User: The target is a putative MerR family transcriptional regulator from Actinomycetes.

Target sequence: MQIGDAARMTGSSVRSLRHYEAEGLITPGRCANGHRDYCRTTIDDVVVIRGLLGHGLPIRLIRRLSDKGTRPIRDAILDPTEPDLRREIEDHVGALTRSIDELTLRRDALRELLTPPGPIIEPAR

Starting minibinder: MNETEKFALLIKVPKLEKAMREGPASGMTEAEIKAGARELLKIAEENMAEDDAYYTMAHRILKELIA

Structure prediction before any mutation:
Amino acid sequence: MQIGDAARMTGSSVRSLRHYEAEGLITPGRCANGHRDYCRTTIDDVVVIRGLLGHGLPIRLIRRLSDKGTRPIRDAILDPTEPDLRREIEDHVGALTRSIDELTLRRDALRELLTPPGPIIEPAR
Amino acid sequence: MNETEKFALLIKVPKLEKAMREGPASGMTEAEIKAGARELLKIAEENMAEDDAYYTMAHRILKELIA
């Protein structure tokens, strides 16, 4: 599969795929004409990489996932056993949790502005 | 289905593969893993386009697990 087809199949750009290769995240093969050859496993890795980046995992952590295993990134994410890497991923999750809490508080505060004042409370139902 | 919901579904797929490889140590039986795979496949088929990259990857792997 050529790079243009790989970009379409993964929802990526050709520029992004070349960037992933340059960062060492993927290693596409070569055709007889010297063009890049994207196999199914490389396509799967790109899909996972795109999802991880889109959800806030920085490329340096994704690179460490791929550098730590002899396995493709889609397998490496199943077992991020390196303690420092695991901690950094846990820190990112914690930051997202704190952001969710902050947004929830903001949402609830704004909802109170939209709630009409209720001078009457019904203590019995 | 938005991109986050599709990615969340996709992430569950490799976890079922890992559970199948680990067997009883995973805390799941083969029947439970296959039932989970069938449920995820149904969700993907009902909510994702056939040309979606997340769908293509998930569909292939889930079919292999169910077989």
């Amino acid at each position: 599969m050529q790079i243009g087809d790989a970009a379409r199949m993964t929802g990526s750009s050709v520029r992004s795929l070349r960037h992933y290769e340059a960062e060492g995240l993927i290693t596409p093969g070569r055709c007889a004409n010297g063009h890049r050859d994207y196999c199914r496993t490389t396509i799967d890795d790109v899909v996972v990489i795109r999802g991880l980046l889109g959800h806030g995992l920085p490329i340096r952590l994704i690179r460490r996932l791929s550098d730590k295993g002899t396995r493709p990134i889609r397998d490496a994410i199943l077992d991020p056993t390196e303690p420092d890497l695991r901690r950094e991923i846990e820190d990112h999750v914690g930051a997202l949790t704190r952001s969710i809490d902050e947004l929830t508080l903001r949402r609830d505060a704004l909802r109170e502005l939209l709630t009409p004042p209720g001078p009457i409370i019904e203590p019995a139902r | 289905m938005n991109e986050t919901e599709k990615f969340a579904l996709l992430i569950k797929v490799p976890k079922l593969e890992k559970a199948m490889r680990e067997g009883p140590a995973s805390g799941m039986t083969e029947a439970e893993i296959k039932a989970g795979a069938r449920e995820l496949l149904k969700i993907a088929e009902e909510n994702m386009a056939e040309d979606d990259a997340y769908y293509t990857m998930a569909h292939r792997i889930l079919k292999e697990l169910i077989a």

Advisor: All structures and binding outcomes discussed here are computed predictions, not laboratory measurements.

User: What does the swap T4S do to the binder?

Advisor: Thr4, in the binder's first helix, hydrogen-bonds to the target's His55 and rests against it. The candidate ranks higher and becomes the running best. Ser4 keeps the hydrogen bond but gives up the packing, which suggests that the hydroxyl is the useful part. Why losing a methyl group helps is unclear from the contacts.

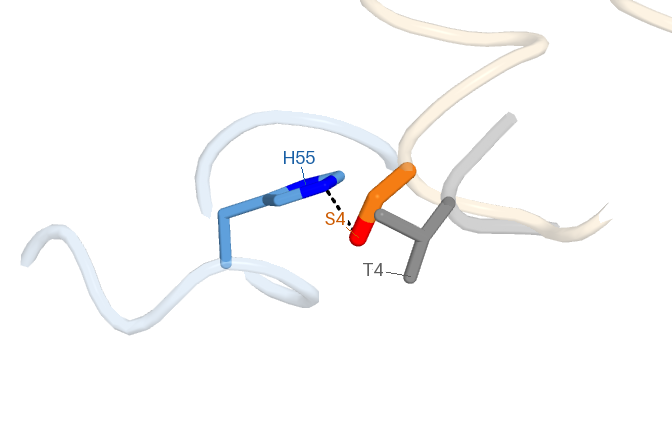
T4S beside the target's His55, with the old side chain gray, the new one orange and the target residue blue. These views use one predicted model apiece and draw its polar contacts as dashes; only those that persist from model to model count as bonds in the text.

User: With Ser4 in place, what about I11V and M57Q?

Advisor: Ile11 in helix 1 touches the target's Ile77, while Met57 in helix 3 lies against the target's Asp44, Val47 and Val48. The pair is predicted to weaken binding greatly, and no reliable bound structure emerges. A polar amide may suit the two valines poorly, though shortening Ile11 could also contribute.

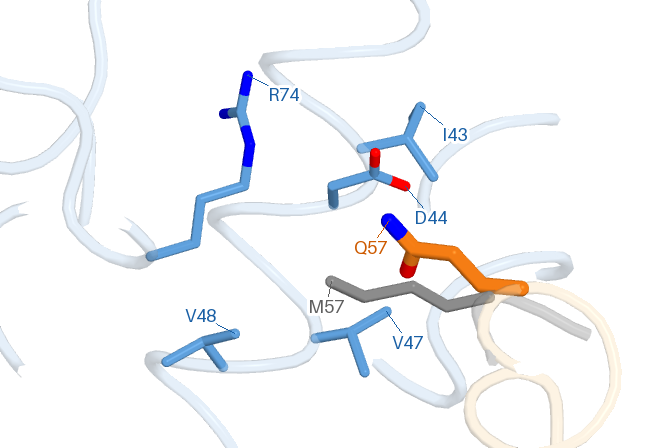
M57Q overlaid on the earlier pose, near target residues Asp44, Val47 and Val48.

User: How does E50K fare?

Advisor: Glu50 sits in a binder loop and has no steady contact with the target. Reversing its charge ranks lower and leaves the binder's placement uncertain. The contacts do not explain this result.

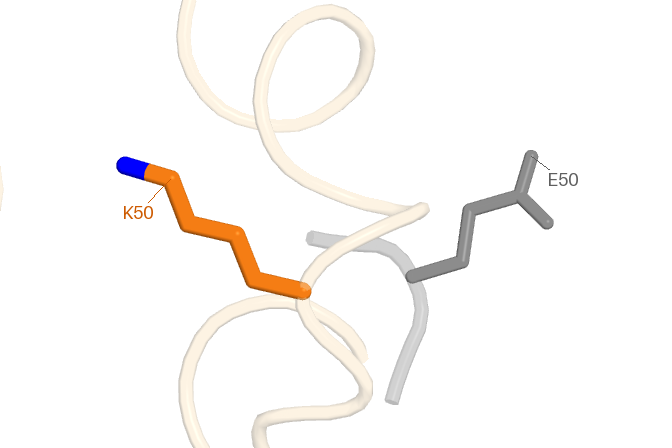
E50K overlaid on the earlier pose, with no target residue close enough to draw.

User: And A53T together with M57V?

Advisor: Both are in helix 3, where Ala53 meets the target's Thr10 and Met57 covers its Asp44, Val47 and Val48. This candidate comes out far behind, without a dependable pose. Both new side chains branch next to the backbone, which helices tend to dislike, and valine lacks methionine's reach. Either swap could be responsible.

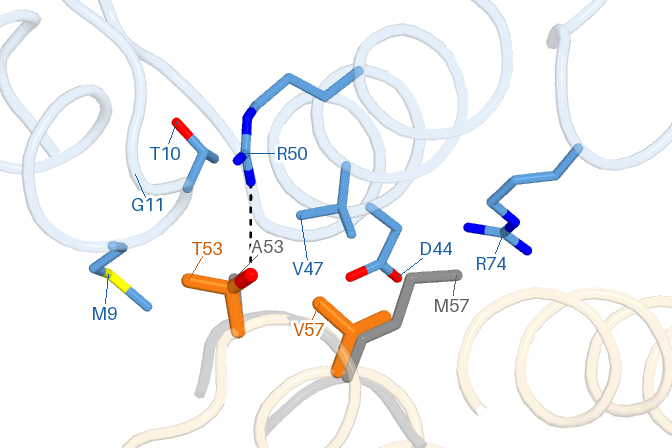
A53T and M57V with target residues including Thr10, Asp44 and Val47.

User: What happens with Y54L and R60F?

Advisor: Tyr54, also in helix 3, leans on the target's Val47 and Gly51. Arg60 forms a salt bridge with the target's Asp44 and lies along its Arg40, despite their like charges. Predicted binding is much weaker, and the new contacts are unresolved. Phenylalanine cannot make the salt bridge and leucine lacks tyrosine's flat ring, so both are plausible causes.

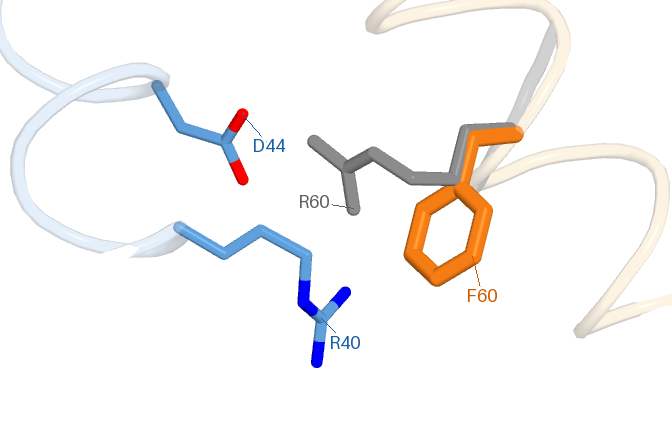
R60F superimposed on the earlier pose, beside the target's Arg40 and Asp44.

User: Suppose the swaps are L10P and R60P.

Advisor: Leu10 in helix 1 only grazes the target's Val47 and Val48, while Arg60 pairs with its Asp44. The candidate ranks far lower, with no trustworthy placement. Proline cannot donate a backbone hydrogen bond, so it probably distorts both of the helices that face the target.

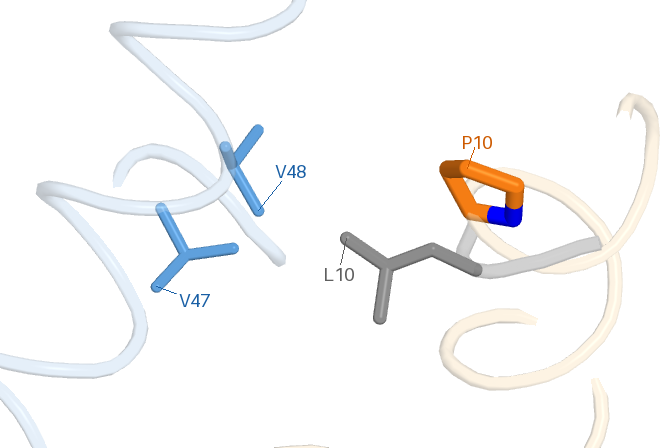
L10P laid over the earlier pose, near the target's Val47 and Val48.

User: What about L10A and R60K at those same positions?

Advisor: These again replace Leu10's light contact with the target's valines and Arg60's bridge to its Asp44. The candidate comes out behind, by less than the proline version, and its pose is uncertain. Keeping helix-friendly residues and the positive charge may limit the damage, but the two effects cannot be separated.

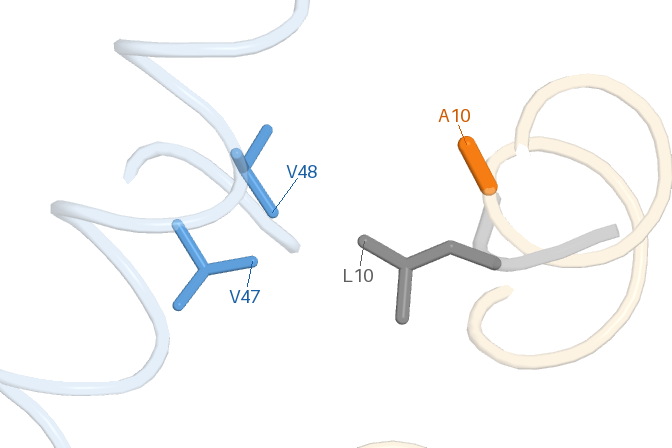
L10A laid over the earlier pose, near the target's Val47 and Val48.

User: How do E17H and R21K compare with the running best?

Advisor: In helix 1, Glu17 brushes the target's Arg74, and Arg21 forms a salt bridge with its Asp75. The swaps are predicted to weaken binding sharply, leaving no clear bound arrangement. Histidine removes a negative charge near an arginine, and lysine may hold the aspartate less well than arginine's forked tip does.

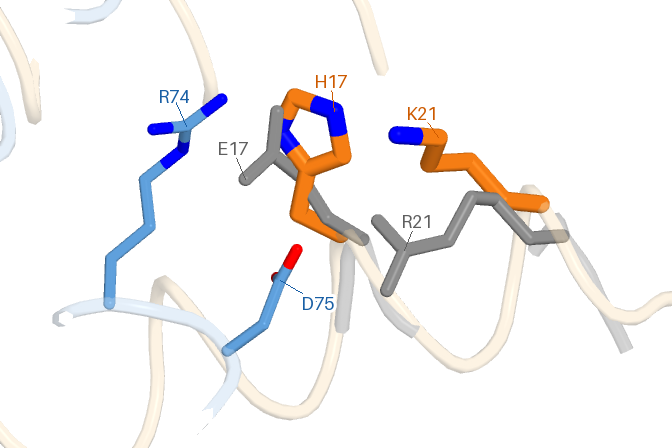
E17H and R21K overlaid on the earlier pose, with the target's Arg74 and Asp75.

User: What comes of E3S with K18I?

Advisor: Glu3, at the start of helix 1, makes a salt bridge with the target's Arg50. Farther along, Lys18 rests on the target's Leu78. This candidate falls far behind and cannot be placed with confidence. Serine gives up the charge pair, and isoleucine may fit less well than lysine's flexible stem, although neither swap is tested alone.

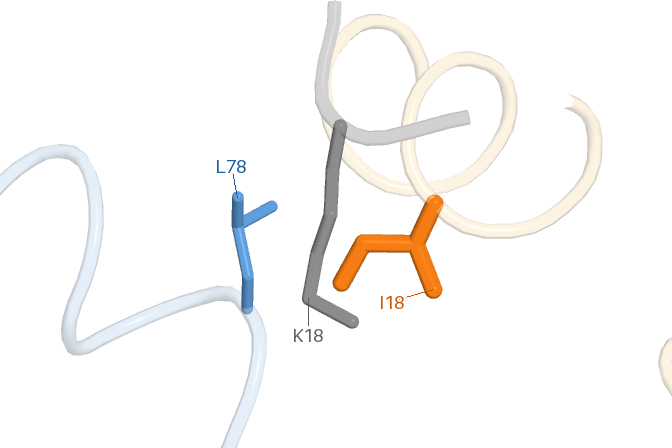
K18I next to the target's Leu78.

User: And Y54F with E64R?

Advisor: Tyr54 contacts the target's Val47 and Gly51, and Glu64, late in helix 3, has a salt bridge to its Arg40. The pair ranks much lower, with no reliable pose. Arg64 would turn attraction into repulsion, so the loss cannot simply be blamed on the missing tyrosine hydroxyl.

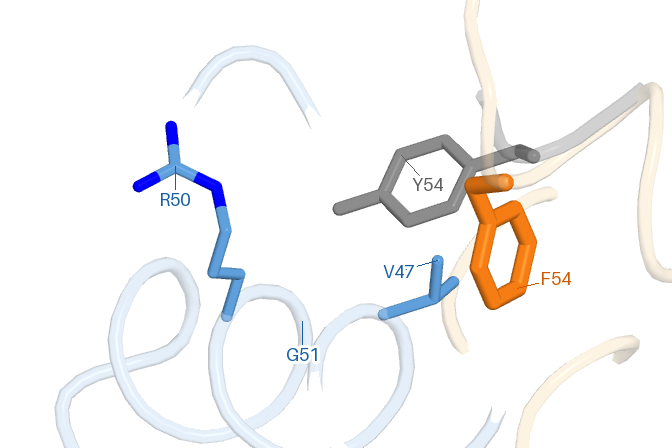
Y54F with target residues Val47, Arg50 and Gly51.

User: What do F7N and Y54T do together?

Advisor: Phe7 in helix 1 sits against the target's Gly51, Leu52 and His55, and Tyr54 against its Val47 and Gly51. Predicted binding drops steeply, and the complex is poorly defined. Glycine has no side chain, so it leaves room for rings to lie close to the target's helix. Two small polar residues probably leave that surface uncovered.

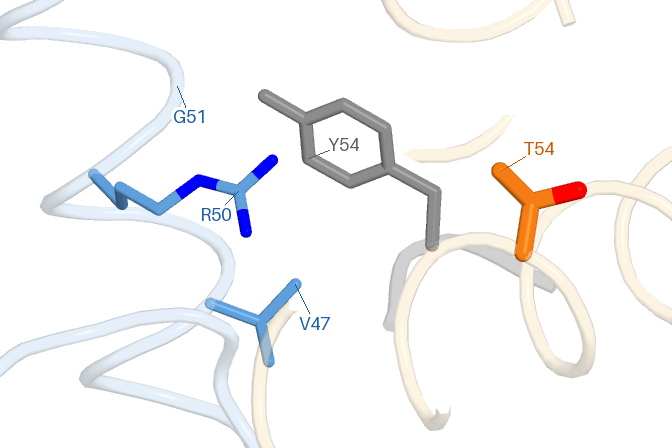
Y54T superimposed on the earlier pose, by the target's Val47, Arg50 and Gly51.

User: How about Y54W alone?

Advisor: This changes only the ring lying on the target's Val47 and Gly51. It comes out far behind, and no dependable contacts can be read. Being aromatic is evidently not enough here. The site may need tyrosine's particular shape, its hydroxyl, or both.

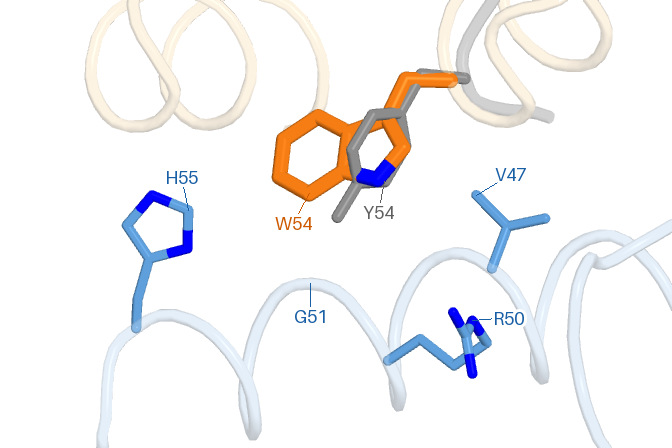
Y54W among target residues Val47, Arg50, Gly51 and His55.

User: What if S4T is combined with M57L?

Advisor: Ser4 hydrogen-bonds to the target's His55, and Met57 spans its Asp44, Val47 and Val48. The candidate ranks lower, with an unsettled pose. Restoring Thr4 undoes the earlier gain and might account for the decline, so this says little about leucine itself.

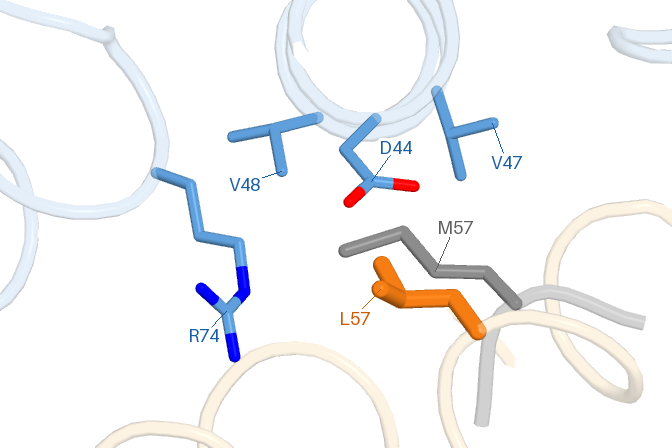
M57L with target residues Asp44, Val47, Val48 and Arg74.

User: And M57Y by itself?

Advisor: Met57 starts from the same contacts with the target's Asp44 and two valines. Tyrosine is predicted to weaken binding, and the binder has no clear position. A rigid ring may adapt to this patch less well than a flexible methionine. The running best still carries only T4S.

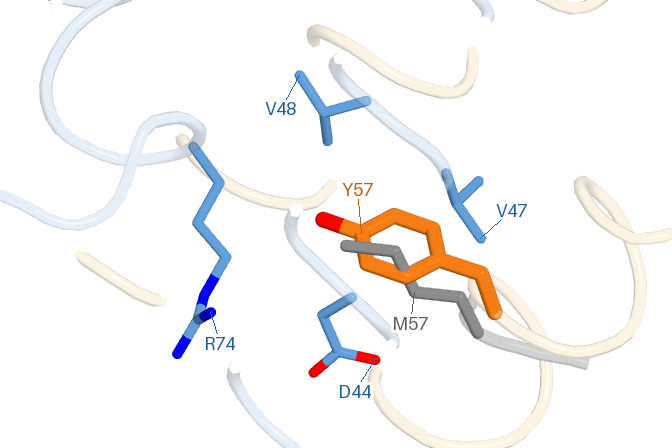
M57Y with target residues Asp44, Val47, Val48 and Arg74.

User: What is predicted for S4L with F7N?

Advisor: Both old residues engage the target's His55, Ser4 through a hydrogen bond and Phe7 through packing that extends to the target's Gly51 and Leu52. This candidate ranks far lower and lacks a credible pose. Leucine's side chain cannot make that bond, and asparagine has no ring. Both candidates containing F7N fare badly, which points to Phe7 without isolating it.

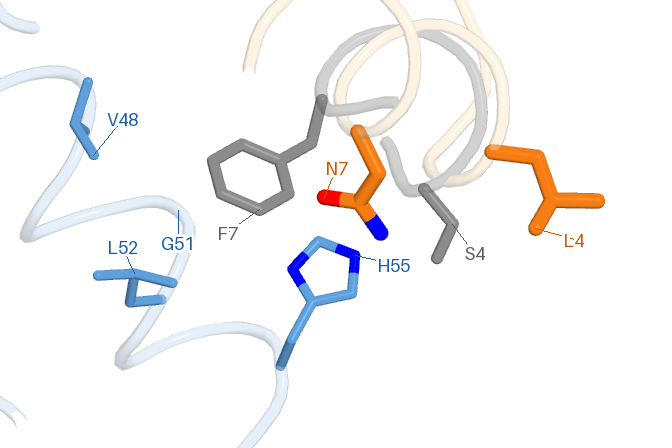
S4L and F7N overlaid on the earlier pose, near the target's Gly51, Leu52 and His55.

User: How about P14F with T56L?

Advisor: Pro14 in helix 1 just skims the target's Arg74 and Leu78, and Thr56 in helix 3 has no steady target contact. The pair is predicted to strengthen binding greatly and becomes the running best.

Phe14 settles against the target's Val48, Arg74, Ile77 and Leu78, while Leu56 only grazes its Met9. Elsewhere, Ser4 now packs against the target's His55, and Met57 trades the target's Val48 for its Arg74. Filling a largely hydrophobic patch is a likely source of the gain, and replacing proline and threonine may also steady the helices. Neither swap can take sole credit.

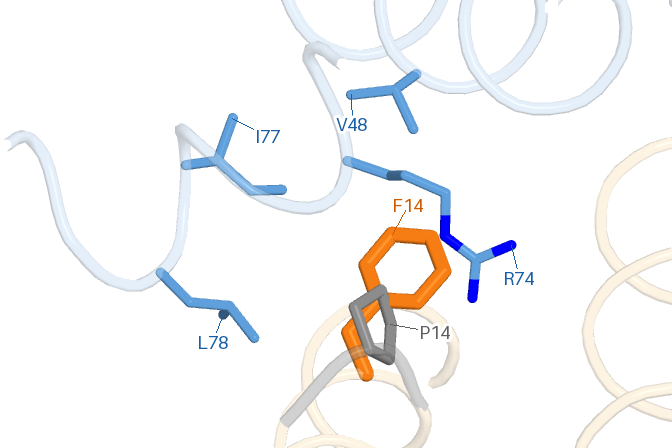
P14F among target residues Val48, Arg74, Ile77 and Leu78.

User: From that design, what do K12R and F14M do?

Advisor: Lys12 in helix 1 makes no lasting contact with the target, whereas Phe14 touches its Val48, Arg74, Ile77 and Leu78. The candidate comes out ahead, and both swaps join the running best.

Arg12 still has no steady partner on the target. Met14 keeps only the Val48 and Arg74 contacts, and the binder's Tyr54 picks up packing on the target's Gly51. A flexible methionine might let the helices seat better, or arginine might stabilize helix 1, but the contacts do not settle it.

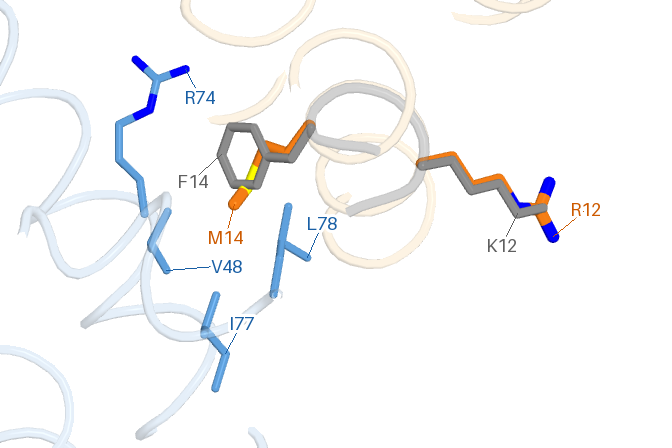
K12R and F14M with target residues Val48, Arg74, Ile77 and Leu78.

User: What does M57K do here?

Advisor: Met57 now rests on the target's Asp44 and Val47. Lysine ranks far lower, even though it keeps both contacts and adds a salt bridge to Asp44. The binder's Glu17 loses its bridge to the target's Arg74, and the binder's Arg60 is no longer near that arginine either. A positive charge beside hydrophobic residues and several arginines may cost more than the new bridge repays.

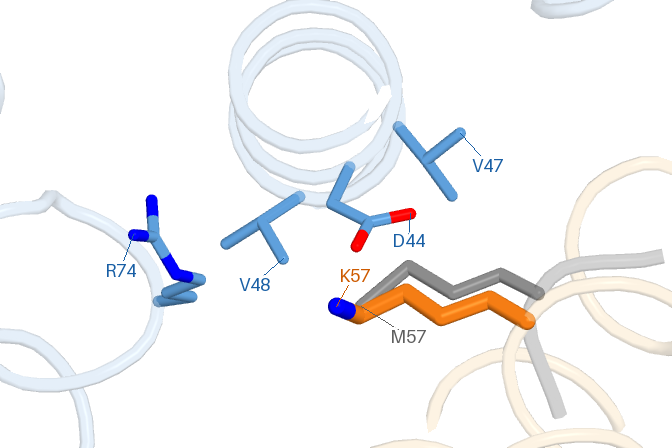
M57K with target residues Asp44, Val47, Val48 and Arg74.

User: And M57Y on this running best?

Advisor: The methionine again touches the target's Asp44 and Val47. Tyrosine comes out behind, as it does in the earlier design. It preserves both contacts, but the target's Arg74 loses its bridge to the binder's Glu17 and its closeness to the binder's Arg60. Since lysine has the same effect, replacing Met57 may disturb this neighborhood even without adding a charge.

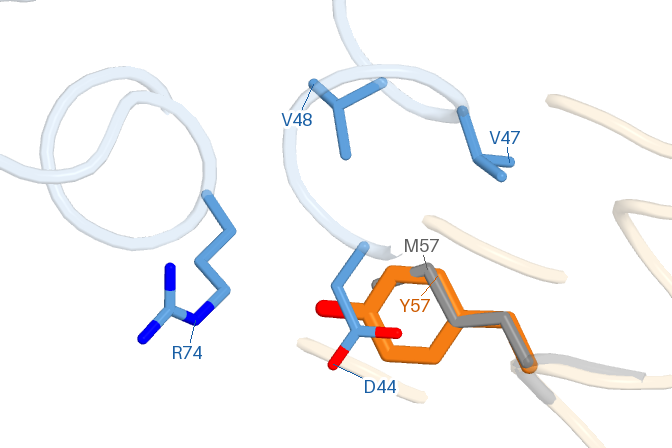
M57Y beside target residues Asp44, Val47, Val48 and Arg74.

User: Which design is best overall?

Advisor: The one carrying T4S, K12R, P14M and T56L relative to the start. It ranks far higher than the starting binder, and its interface is predicted with confidence.

Its sequence: MNESEKFALLIRVMKLEKAMREGPASGMTEAEIKAGARELLKIAEENMAEDDAYYLMAHRILKELIA

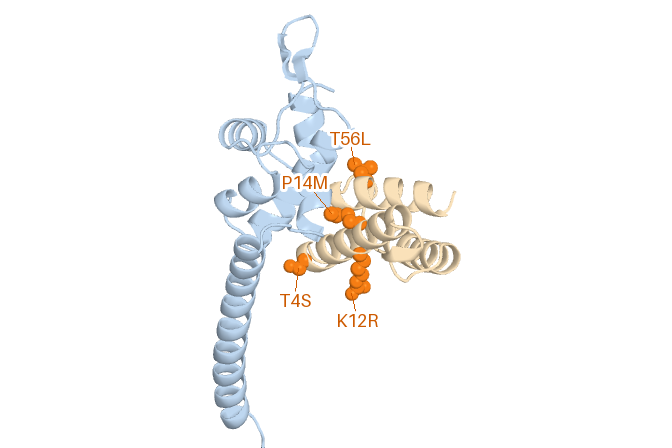
The whole final complex, with the target pale blue, the binder pale orange and the side chains that differ from the start as orange spheres.

User: So what does this target want from a binder?

Advisor: The predictions favor a hydrophobic center presented by helices 1 and 3. The binder's Phe7 and Tyr54 lay rings around the target's Gly51, and a flexible, uncharged Met57 covers its Asp44 and Val47. Higher-ranking designs reach the target's Val48 and Arg74 with phenylalanine or methionine at position 14, accompanied by Leu56.

Around that center, they favor a small hydroxyl at position 4 for the target's His55. The best design also pairs the binder's Glu3, Glu17, Arg21 and Arg60 with the target's Arg50, Arg74, Asp75 and Asp44, respectively, though these are probed only in double swaps.

The clearest things to avoid are tryptophan at binder position 54, lysine or tyrosine at 57, and lysine at 50. With less certainty, the predictions also disfavor prolines within the contacting helices, small polar replacements for the rings, and broken charge pairs.